# Fitting a minibinder to an HxlR-type protein

A lysine perched on a loop stands out in this binding site, a positive charge among helices rich in aromatic and aliphatic side chains. It belongs to the target, an HTH hxlR-type domain-containing protein from Pseudomonadota. Every structure and binding outcome here is inferred by computation, and none is measured.

Target sequence: MSETSYAEHCALMRFVGIFSGKWILPIIYHLIEQNKPVRFSELGKVLSPITQKELSKQLKILEKNQLIQKTIYPEIPPKVEYQITALGLTLKQPIQNLGQWMDVYEKQMCENA

Starting binder sequence: SALKKLARSLFHFAAWRARRRLGLDAAAAGGDGADVERRLDRLIDRRVDRLSEPQLFSLTRRFARFVQRFLSSQ

Predicted starting complex, target first:
Amino acid sequence: MSETSYAEHCALMRFVGIFSGKWILPIIYHLIEQNKPVRFSELGKVLSPITQKELSKQLKILEKNQLIQKTIYPEIPPKVEYQITALGLTLKQPIQNLGQWMDVYEKQMCENA
Amino acid sequence: SALKKLARSLFHFAAWRARRRLGLDAAAAGGDGADVERRLDRLIDRRVDRLSEPQLFSLTRRFARFVQRFLSSQ
Repeated sequence: MSETSYAEHCALMRFVGIFSGKWILPIIYHLIEQNKPVRFSELGKVLSPITQKELSKQLKILEKNQLIQKTIYPEIPPKVEYQITALGLTLKQPIQNLGQWMDVYEKQMCENA
Repeated sequence: SALKKLARSLFHFAAWRARRRLGLDAAAAGGDGADVERRLDRLIDRRVDRLSEPQLFSLTRRFARFVQRFLSSQ
């Protein structure tokens, strides 16, 4: 039967929209690798030169979609950490497969150039 | 368009992953990282703008099917 019913088409386009941010995949990749709480400041360093504003924007998208969770510790200044969720961890294999596929794609594009 | 944005995200991810895998140096040499990123943005924008609609759809659909198929198997 159809792989893309009306409801599945809407879900597919939603998934496409989630991953449109320039830094979304690097953020998910790093948090999956760490699989533990990671400071906002550490993410900024790993993804330099991302601005704090852009990082916060991308993290909000991931949190809204339940792919990461945010923890705020009431310190001075406040400590903010992010961690991949169980749902987000299910993206580990697809993202690794995507990376391998992109390697082949980029090689073919260079050879045809 | 959403498809072009996703395609840019995929190319940026590939470039970021490649630099990290190779241990470059672009980050270590003390150059202006923001300038490097701006040049990369322009290069990727040009590459994405040259993709035909079928190429663009094929690239982004494969990513979406990877994600959806894996999530469905969980």

The binder has 74 residues in three helices. Helix 1 lays aromatic side chains against the target, helix 2 offers acidic ones to that lysine, Lys22, and helix 3 covers a largely hydrophobic surface. Each trial mutates the current lead, the best binder so far, beginning with this one.

## Trial 1: glutamate in place of His12 and Trp16

What happens when glutamates replace both of these helix 1 rings? Predicted affinity is far lower. In the current lead, His12 touches target Lys22, and Trp16 covers target Pro26, Tyr29 and Leu47. The variant cannot be placed reliably, so a mismatch between charge and this nonpolar patch is only a possible cause.

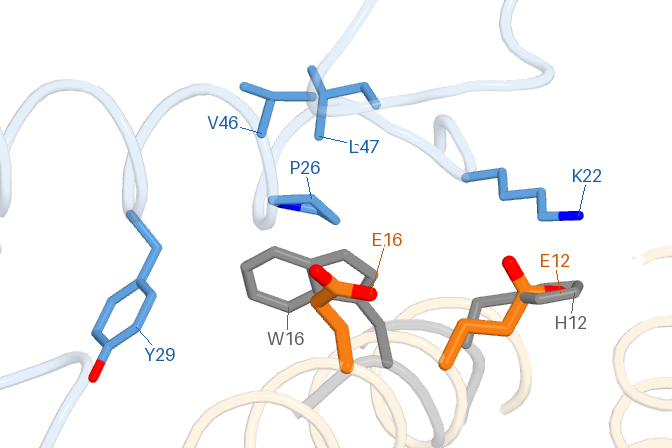
Glutamate in place of His12 and Trp16 near target Lys22, Pro26 and Tyr29, with old side chains gray, new ones orange and target residues blue. The close-ups each come from a single predicted structure, whose polar contacts are dashed; the description keeps to bonds found in a majority of the models.

## Trial 2: tyrosine in place of Ala14, leucine in place of Phe70

How does the binder fare with a ring added to helix 1 and another removed from helix 3? It is less likely to bind, by the model. Tyr14 keeps alanine's contact with target Met102 and adds target Glu106, but Leu70 loses the ring's hold on target Thr90 and Pro94. The binder also shifts, and either mutation could be responsible.

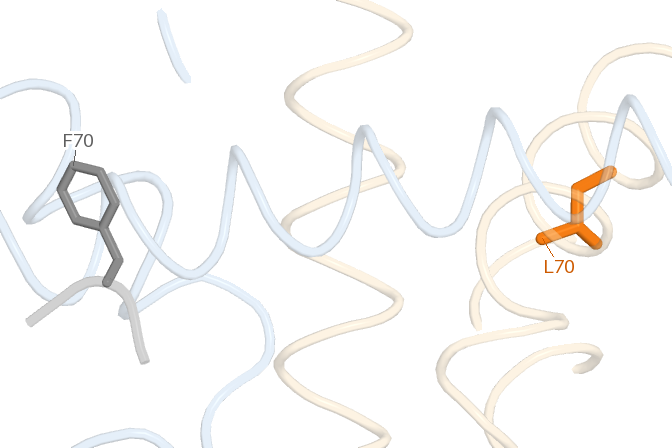
Leucine in place of Phe70, with the old binder laid onto the new pose and no target residue near enough to draw.

## Trial 3: valine in place of Thr60, leucine in place of Val67

What do these two conservative mutations in helix 3 do? They raise predicted affinity, and both enter the current lead. Val60 meets target Leu12, where threonine had no lasting partner, while position 67 trades target Leu91 for target Phe15 and Phe19. Extra hydrocarbon plausibly suits this greasy surface.

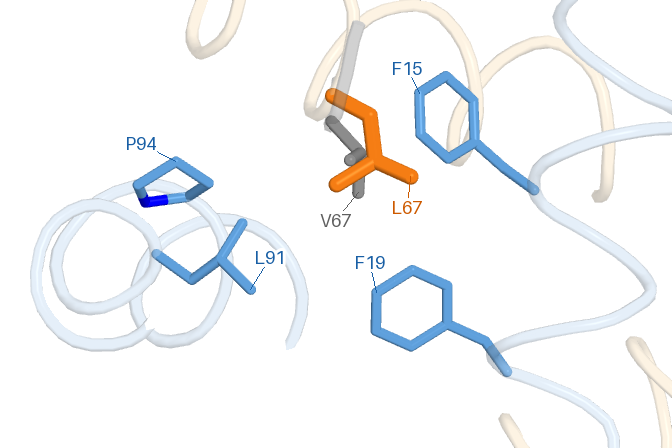
Leucine in place of Val67, among target Phe15, Phe19, Leu91 and Pro94.

## Trial 4: methionine in place of Leu3, valine in place of Gly33

What about methionine early in helix 1 and valine in helix 2? Predicted affinity is about the same, and neither is kept. Val33 rests on target Pro49, which glycine only grazed, while Met3 gives up faint contacts with target Leu12 and Val16.

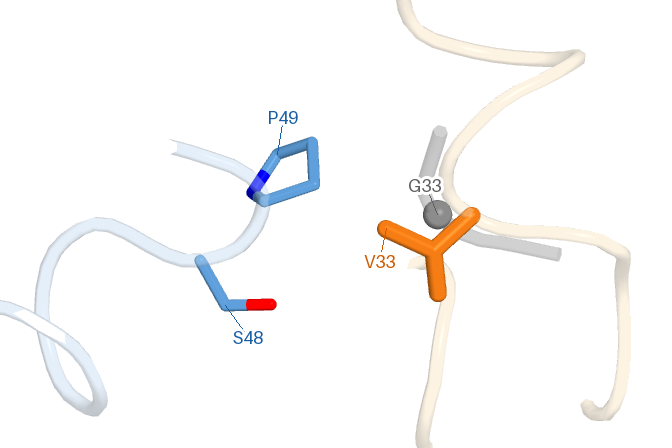
Valine in place of Gly33, beside target Ser48 and Pro49.

## Trial 5: arginine in place of Ser9, serine in place of Val60

How do a long arginine in helix 1 and a small serine in helix 3 affect the complex? They are predicted to destabilize it. Ser9 hydrogen-bonds to the target backbone at Phe19 and Gly21, whereas Arg9 bonds at target Ser20 instead. Ser60 loses valine's contact with target Leu12, so both mutations may contribute.

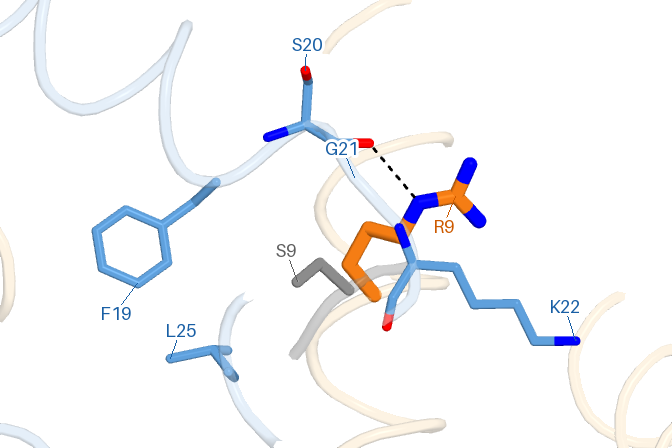
Arginine in place of Ser9, beside target Phe19, Ser20, Gly21 and Lys22.

## Trial 6: glutamate in place of Asp49, alanine in place of Phe63

What follows from lengthening an acid in helix 2 and trimming a ring from helix 3? The result is a far better predicted binder, and both mutations join the current lead. Position 49 makes no stable contact either way. Phe63 lay against target Phe19 and Leu98, while Ala63 meets target Phe15, as binder Leu6 now does too. Removing bulk may let the helices settle more snugly, though this trial does not isolate that effect.

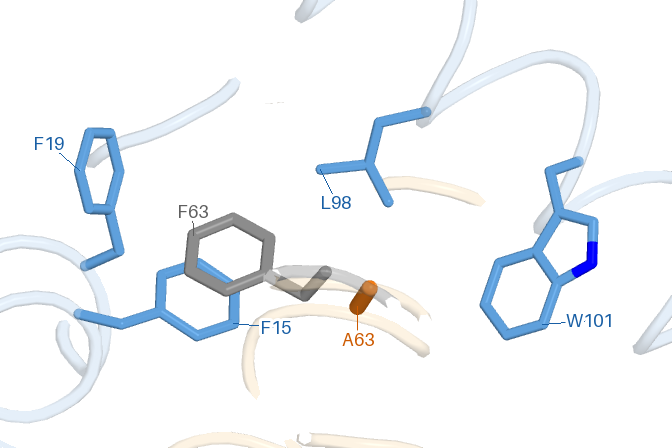
Alanine in place of Phe63, near target Phe15, Phe19, Leu98 and Trp101.

## Trial 7: phenylalanine in place of Leu6, arginine in place of Leu59

What if one interface leucine becomes aromatic and another charged? Binding is much less likely, by the model. Phe6 touches the same target residues as leucine: Phe15, Val16 and Phe19. Arg59 hydrogen-bonds to target Tyr105 but leaves target Trp101, and the new bond may be poor compensation for that hydrophobic contact.

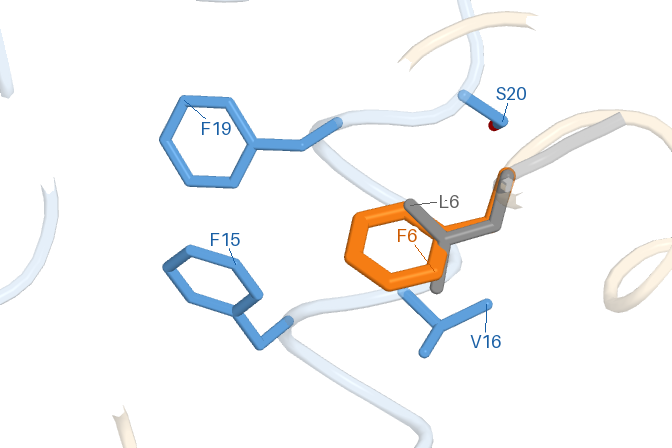
Phenylalanine in place of Leu6, near target Phe15, Val16 and Phe19.

## Trial 8: arginine in place of Ser9, valine in place of Leu67

How does arginine at position 9 fare alongside a return to valine at 67? Predicted affinity drops sharply, and the model finds no dependable arrangement. At stake are Ser9's bonds to the target backbone and Leu67's contacts with target Phe15, Phe19 and Pro94. Arginine may be too long for its spot, and valine too short.

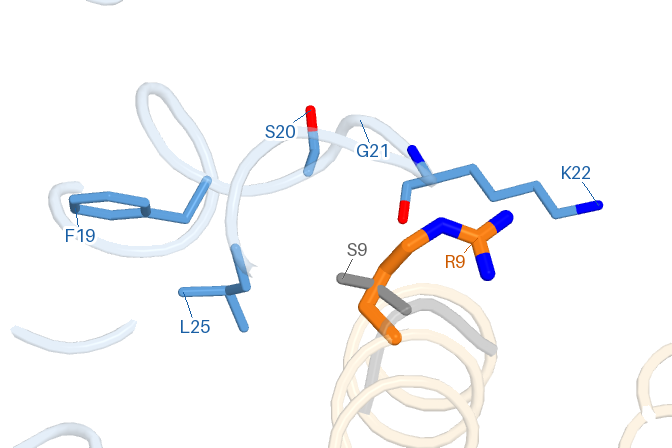
Arginine in place of Ser9, with target Phe19, Ser20, Gly21 and Leu25.

## Trial 9: threonine in place of Val60, phenylalanine in place of Ala63

What happens when these helix 3 positions regain their starting residues? The variant is a far poorer predicted binder. Both lose contact with target Phe15, and Phe63 returns to target Phe19 and Leu98. Binder Glu49 is still present, which suggests that the current lead's advantage depends on the pair at 60 and 63.

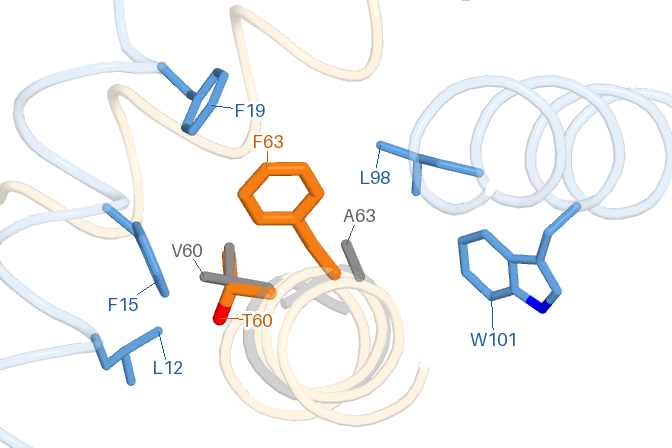
Threonine in place of Val60 and phenylalanine in place of Ala63, near target Phe15, Phe19 and Leu98.

## Trial 10: lysine in place of Phe13, arginine in place of Phe70

What do positive charges do where these phenylalanines sit? They are predicted to destabilize the complex severely, leaving its geometry uncertain. Phe13 nestles among target Leu25, Pro26, Tyr29 and Ile95. In the current lead, Phe70 lies among target Ile18, Phe19, Leu67, Leu87 and Leu91. Burying a charge in either nonpolar pocket is probably costly.

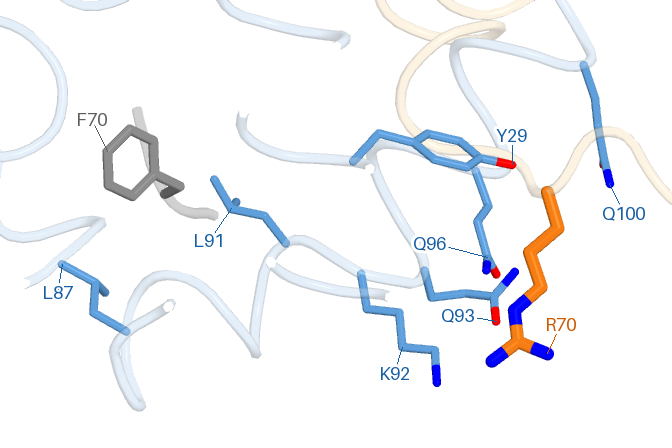
Arginine in place of Phe70, with the variant laid onto the earlier design's pose, near target Leu87, Leu91 and Gln93.

## Trial 11: arginine in place of Phe11, valine in place of Arg17

Does it matter where helix 1 carries an arginine and where a hydrophobic side chain? With these mutations, predicted affinity is far lower. They remove Phe11's ring from target Met102 and Tyr105, along with Arg17's salt bridge to target Asp103 and hydrogen bonds to target Tyr29 and Gly99. No trustworthy structure emerges to show which loss matters more.

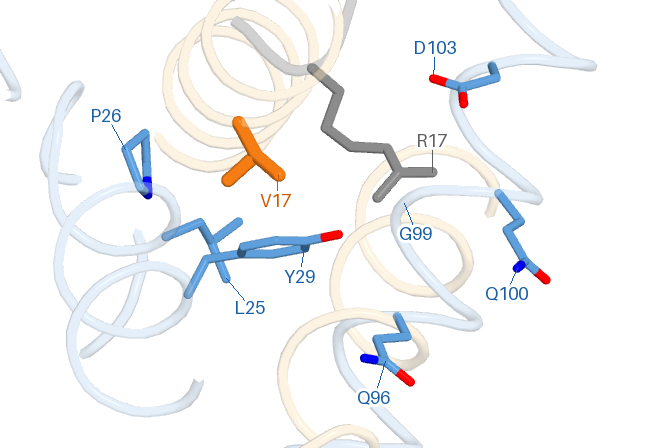
Valine in place of Arg17, with the variant laid onto the earlier design's pose, near target Tyr29, Gly99 and Asp103.

## Trial 12: methionine in place of Phe66, aspartate in place of Ser73

How about methionine in helix 3 and aspartate in the tail? The model makes this variant less likely to bind. Met66 retains target Leu98 and Trp101 but loses target Asn97, and Asp73 lacks serine's light touch on target Arg14. A flexible chain may fill the space less well than a flat ring.

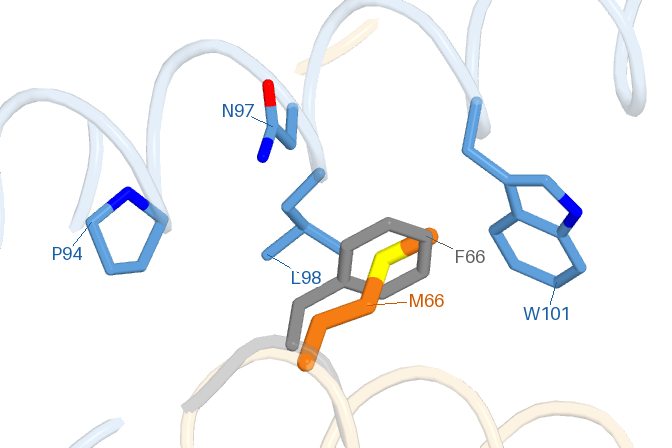
Methionine in place of Phe66, beside target Asn97, Leu98 and Trp101.

## Trial 13: tyrosine in place of His12, lysine in place of Trp16

What if the positions from the first trial take tyrosine and lysine? Binding is about as likely as before, by the model, and the current lead stays. Tyr12 extends beyond target Lys22 to target Trp23 and Pro26, while Lys16 keeps none of tryptophan's contacts. The gain may offset the loss, and Trp16 appears replaceable in this setting.

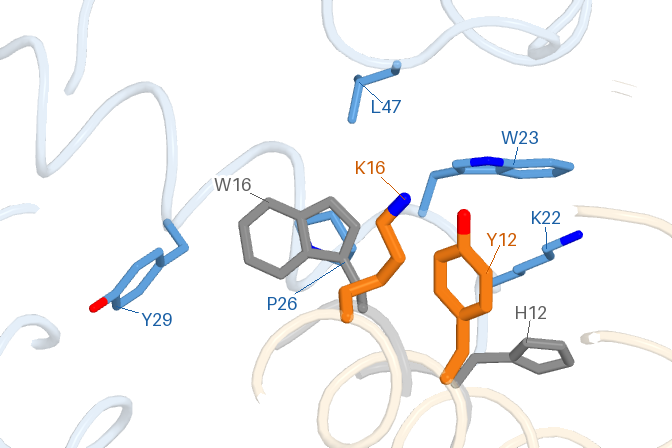
Tyrosine in place of His12 and lysine in place of Trp16, near target Lys22, Trp23, Pro26 and Tyr29.

## Trial 14: methionine in place of Lys5, valine in place of Leu51

What comes of methionine in helix 1 and valine in the loop before helix 3? Together they give a much poorer predicted binder. Position 5 loosens its contact with target Ser20, while position 51 settles onto target Tyr105. Farther off, binder Arg17 loses its hydrogen bonds to target Tyr29 and Gly99. The local contacts do not explain so large a drop.

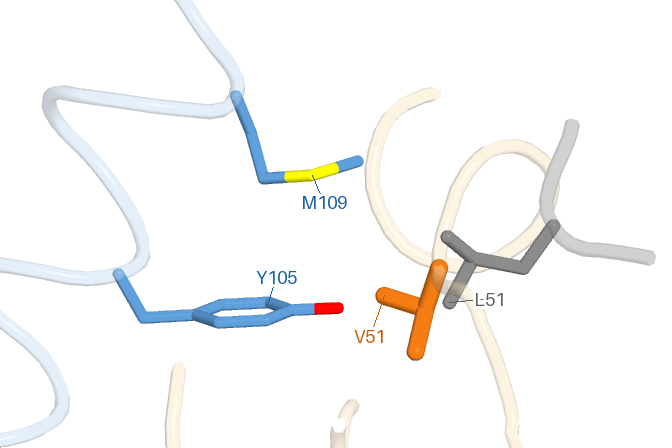
Valine in place of Leu51, near target Tyr105 and Met109.

## Trial 15: alanine in place of Leu22, glutamate in place of Ala34

What is the effect of alanine late in helix 1 and glutamate in helix 2? Predicted affinity holds roughly steady, and neither is carried forward. Before and after, position 22 has no regular target partner and position 34 merely brushes target Pro49.

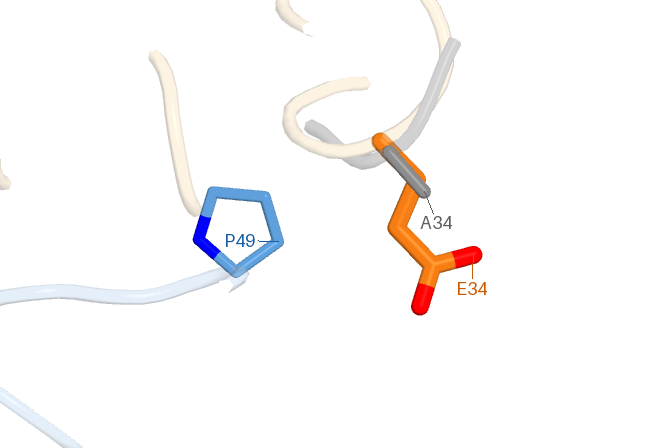
Glutamate in place of Ala34, beside target Pro49.

## Trial 16: glycine in place of Ala14, proline in place of Glu37

How does the complex respond to glycine in helix 1 and proline in helix 2? The pair is predicted to destabilize it. Gly14 loses contact with target Met102, and Pro37 keeps target Pro49 but gives up target Trp23 and the salt bridge to target Lys22. Both residues also tend to weaken helices, which may add to the cost.

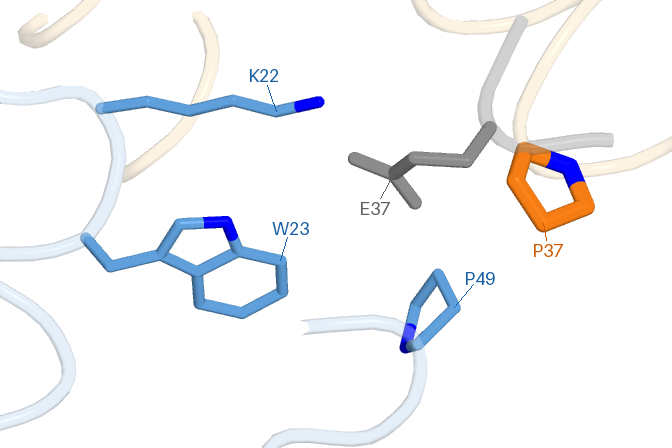
Proline in place of Glu37, near target Lys22, Trp23 and Pro49.

## Trial 17: isoleucine in place of Phe13, valine in place of Glu37

What if both positions take side chains that branch next to the backbone? The design becomes far less likely to bind, by the model, and cannot be positioned with confidence. Isoleucine may fit poorly where the ring met target Leu25 and Tyr29, and valine cannot form glutamate's salt bridge with target Lys22.

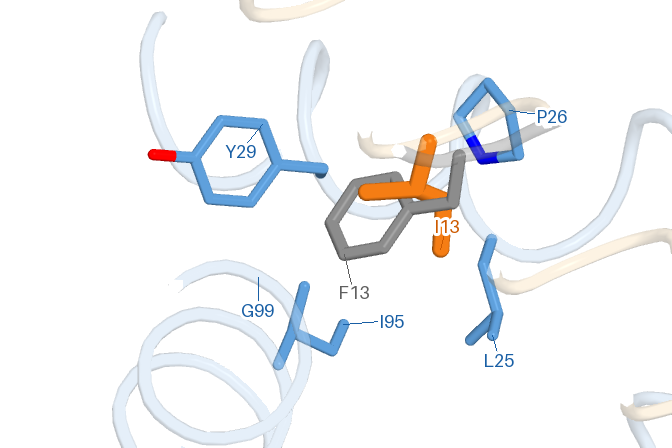
Isoleucine in place of Phe13, among target Leu25, Pro26, Tyr29 and Ile95.

## Trial 18: histidine in place of Arg17, aspartate in place of Phe70

Where do histidine in helix 1 and aspartate in helix 3 leave predicted affinity? It is much lower. His17 still hydrogen-bonds to target Tyr29 but no longer reaches target Gly99 or Asp103. Asp70 touches only target Pro94, abandoning the ring's pocket, as might be expected of an acid facing nonpolar walls.

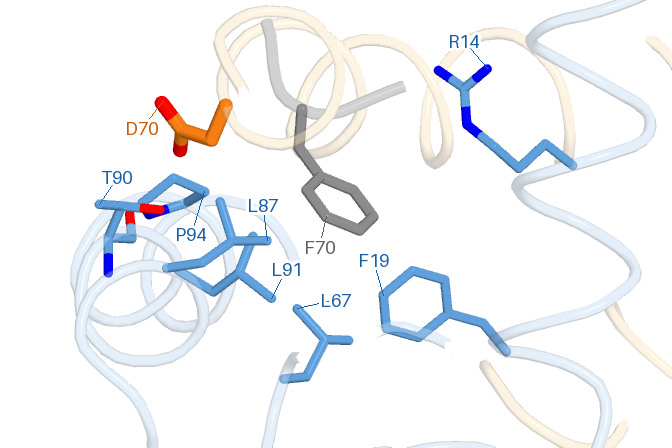
Aspartate in place of Phe70, near target Phe19, Leu87, Leu91 and Pro94.

## Trial 19: leucine in place of Phe13, tryptophan in place of Glu37

How do leucine and tryptophan fare at these positions? They make a poorer predicted binder, though the drop is smaller than with isoleucine and valine. Leu13 keeps target Leu25, Tyr29 and Gly99, trading target Pro26 and Ile95 for target Leu98. Trp37 touches only target Pro49, with the salt bridge gone. Leucine may mimic the ring better than isoleucine does, but the differing partner mutations cloud the comparison.

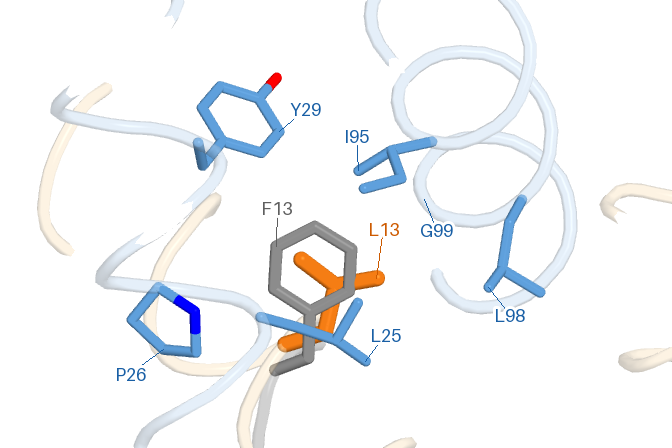
Leucine in place of Phe13, among target Leu25, Tyr29, Leu98 and Gly99.

## The resulting design

The best design overall comes from trial 6 and is a far better predicted binder than the start, with a confidently modelled interface. It carries glutamate in place of Asp49, valine in place of Thr60, alanine in place of Phe63 and leucine in place of Val67.

Final binder sequence: SALKKLARSLFHFAAWRARRRLGLDAAAAGGDGADVERRLDRLIDRRVERLSEPQLFSLVRRAARFLQRFLSSQ

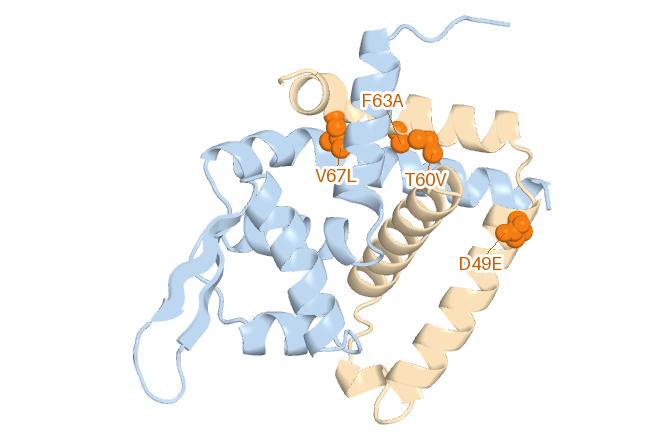
The whole final complex, with the target pale blue, the binder pale orange and the side chains that differ from the start as orange spheres.

## What this target wants from a binder

Because the mutations come in pairs, preferences at single positions are inferences. On binder helix 3, the predictions favor nonpolar side chains of well-matched size: Val60, a small Ala63 and Leu67 around target Phe15. They also favor Leu59 and Phe66 against target Trp101, and Phe70 in the pocket lined by target Ile18, Leu87 and Leu91.

On helix 1, the predictions favor a small hydrogen-bonding Ser9 beside the target backbone, aromatic Phe11 and Phe13 on nonpolar surfaces, and an Arg17 long enough to reach target Asp103. On helix 2, they favor an acidic Glu37 facing target Lys22. Binder positions 3, 22, 33 and 34 tolerate the mutations tried, and 12 and 16 accept tyrosine with lysine.

The modelled outcomes argue against charges at binder positions 13 and 70, glutamates at both 12 and 16, a bulky ring at 63, polar residues at 60, and glycine or proline where the helices meet the target.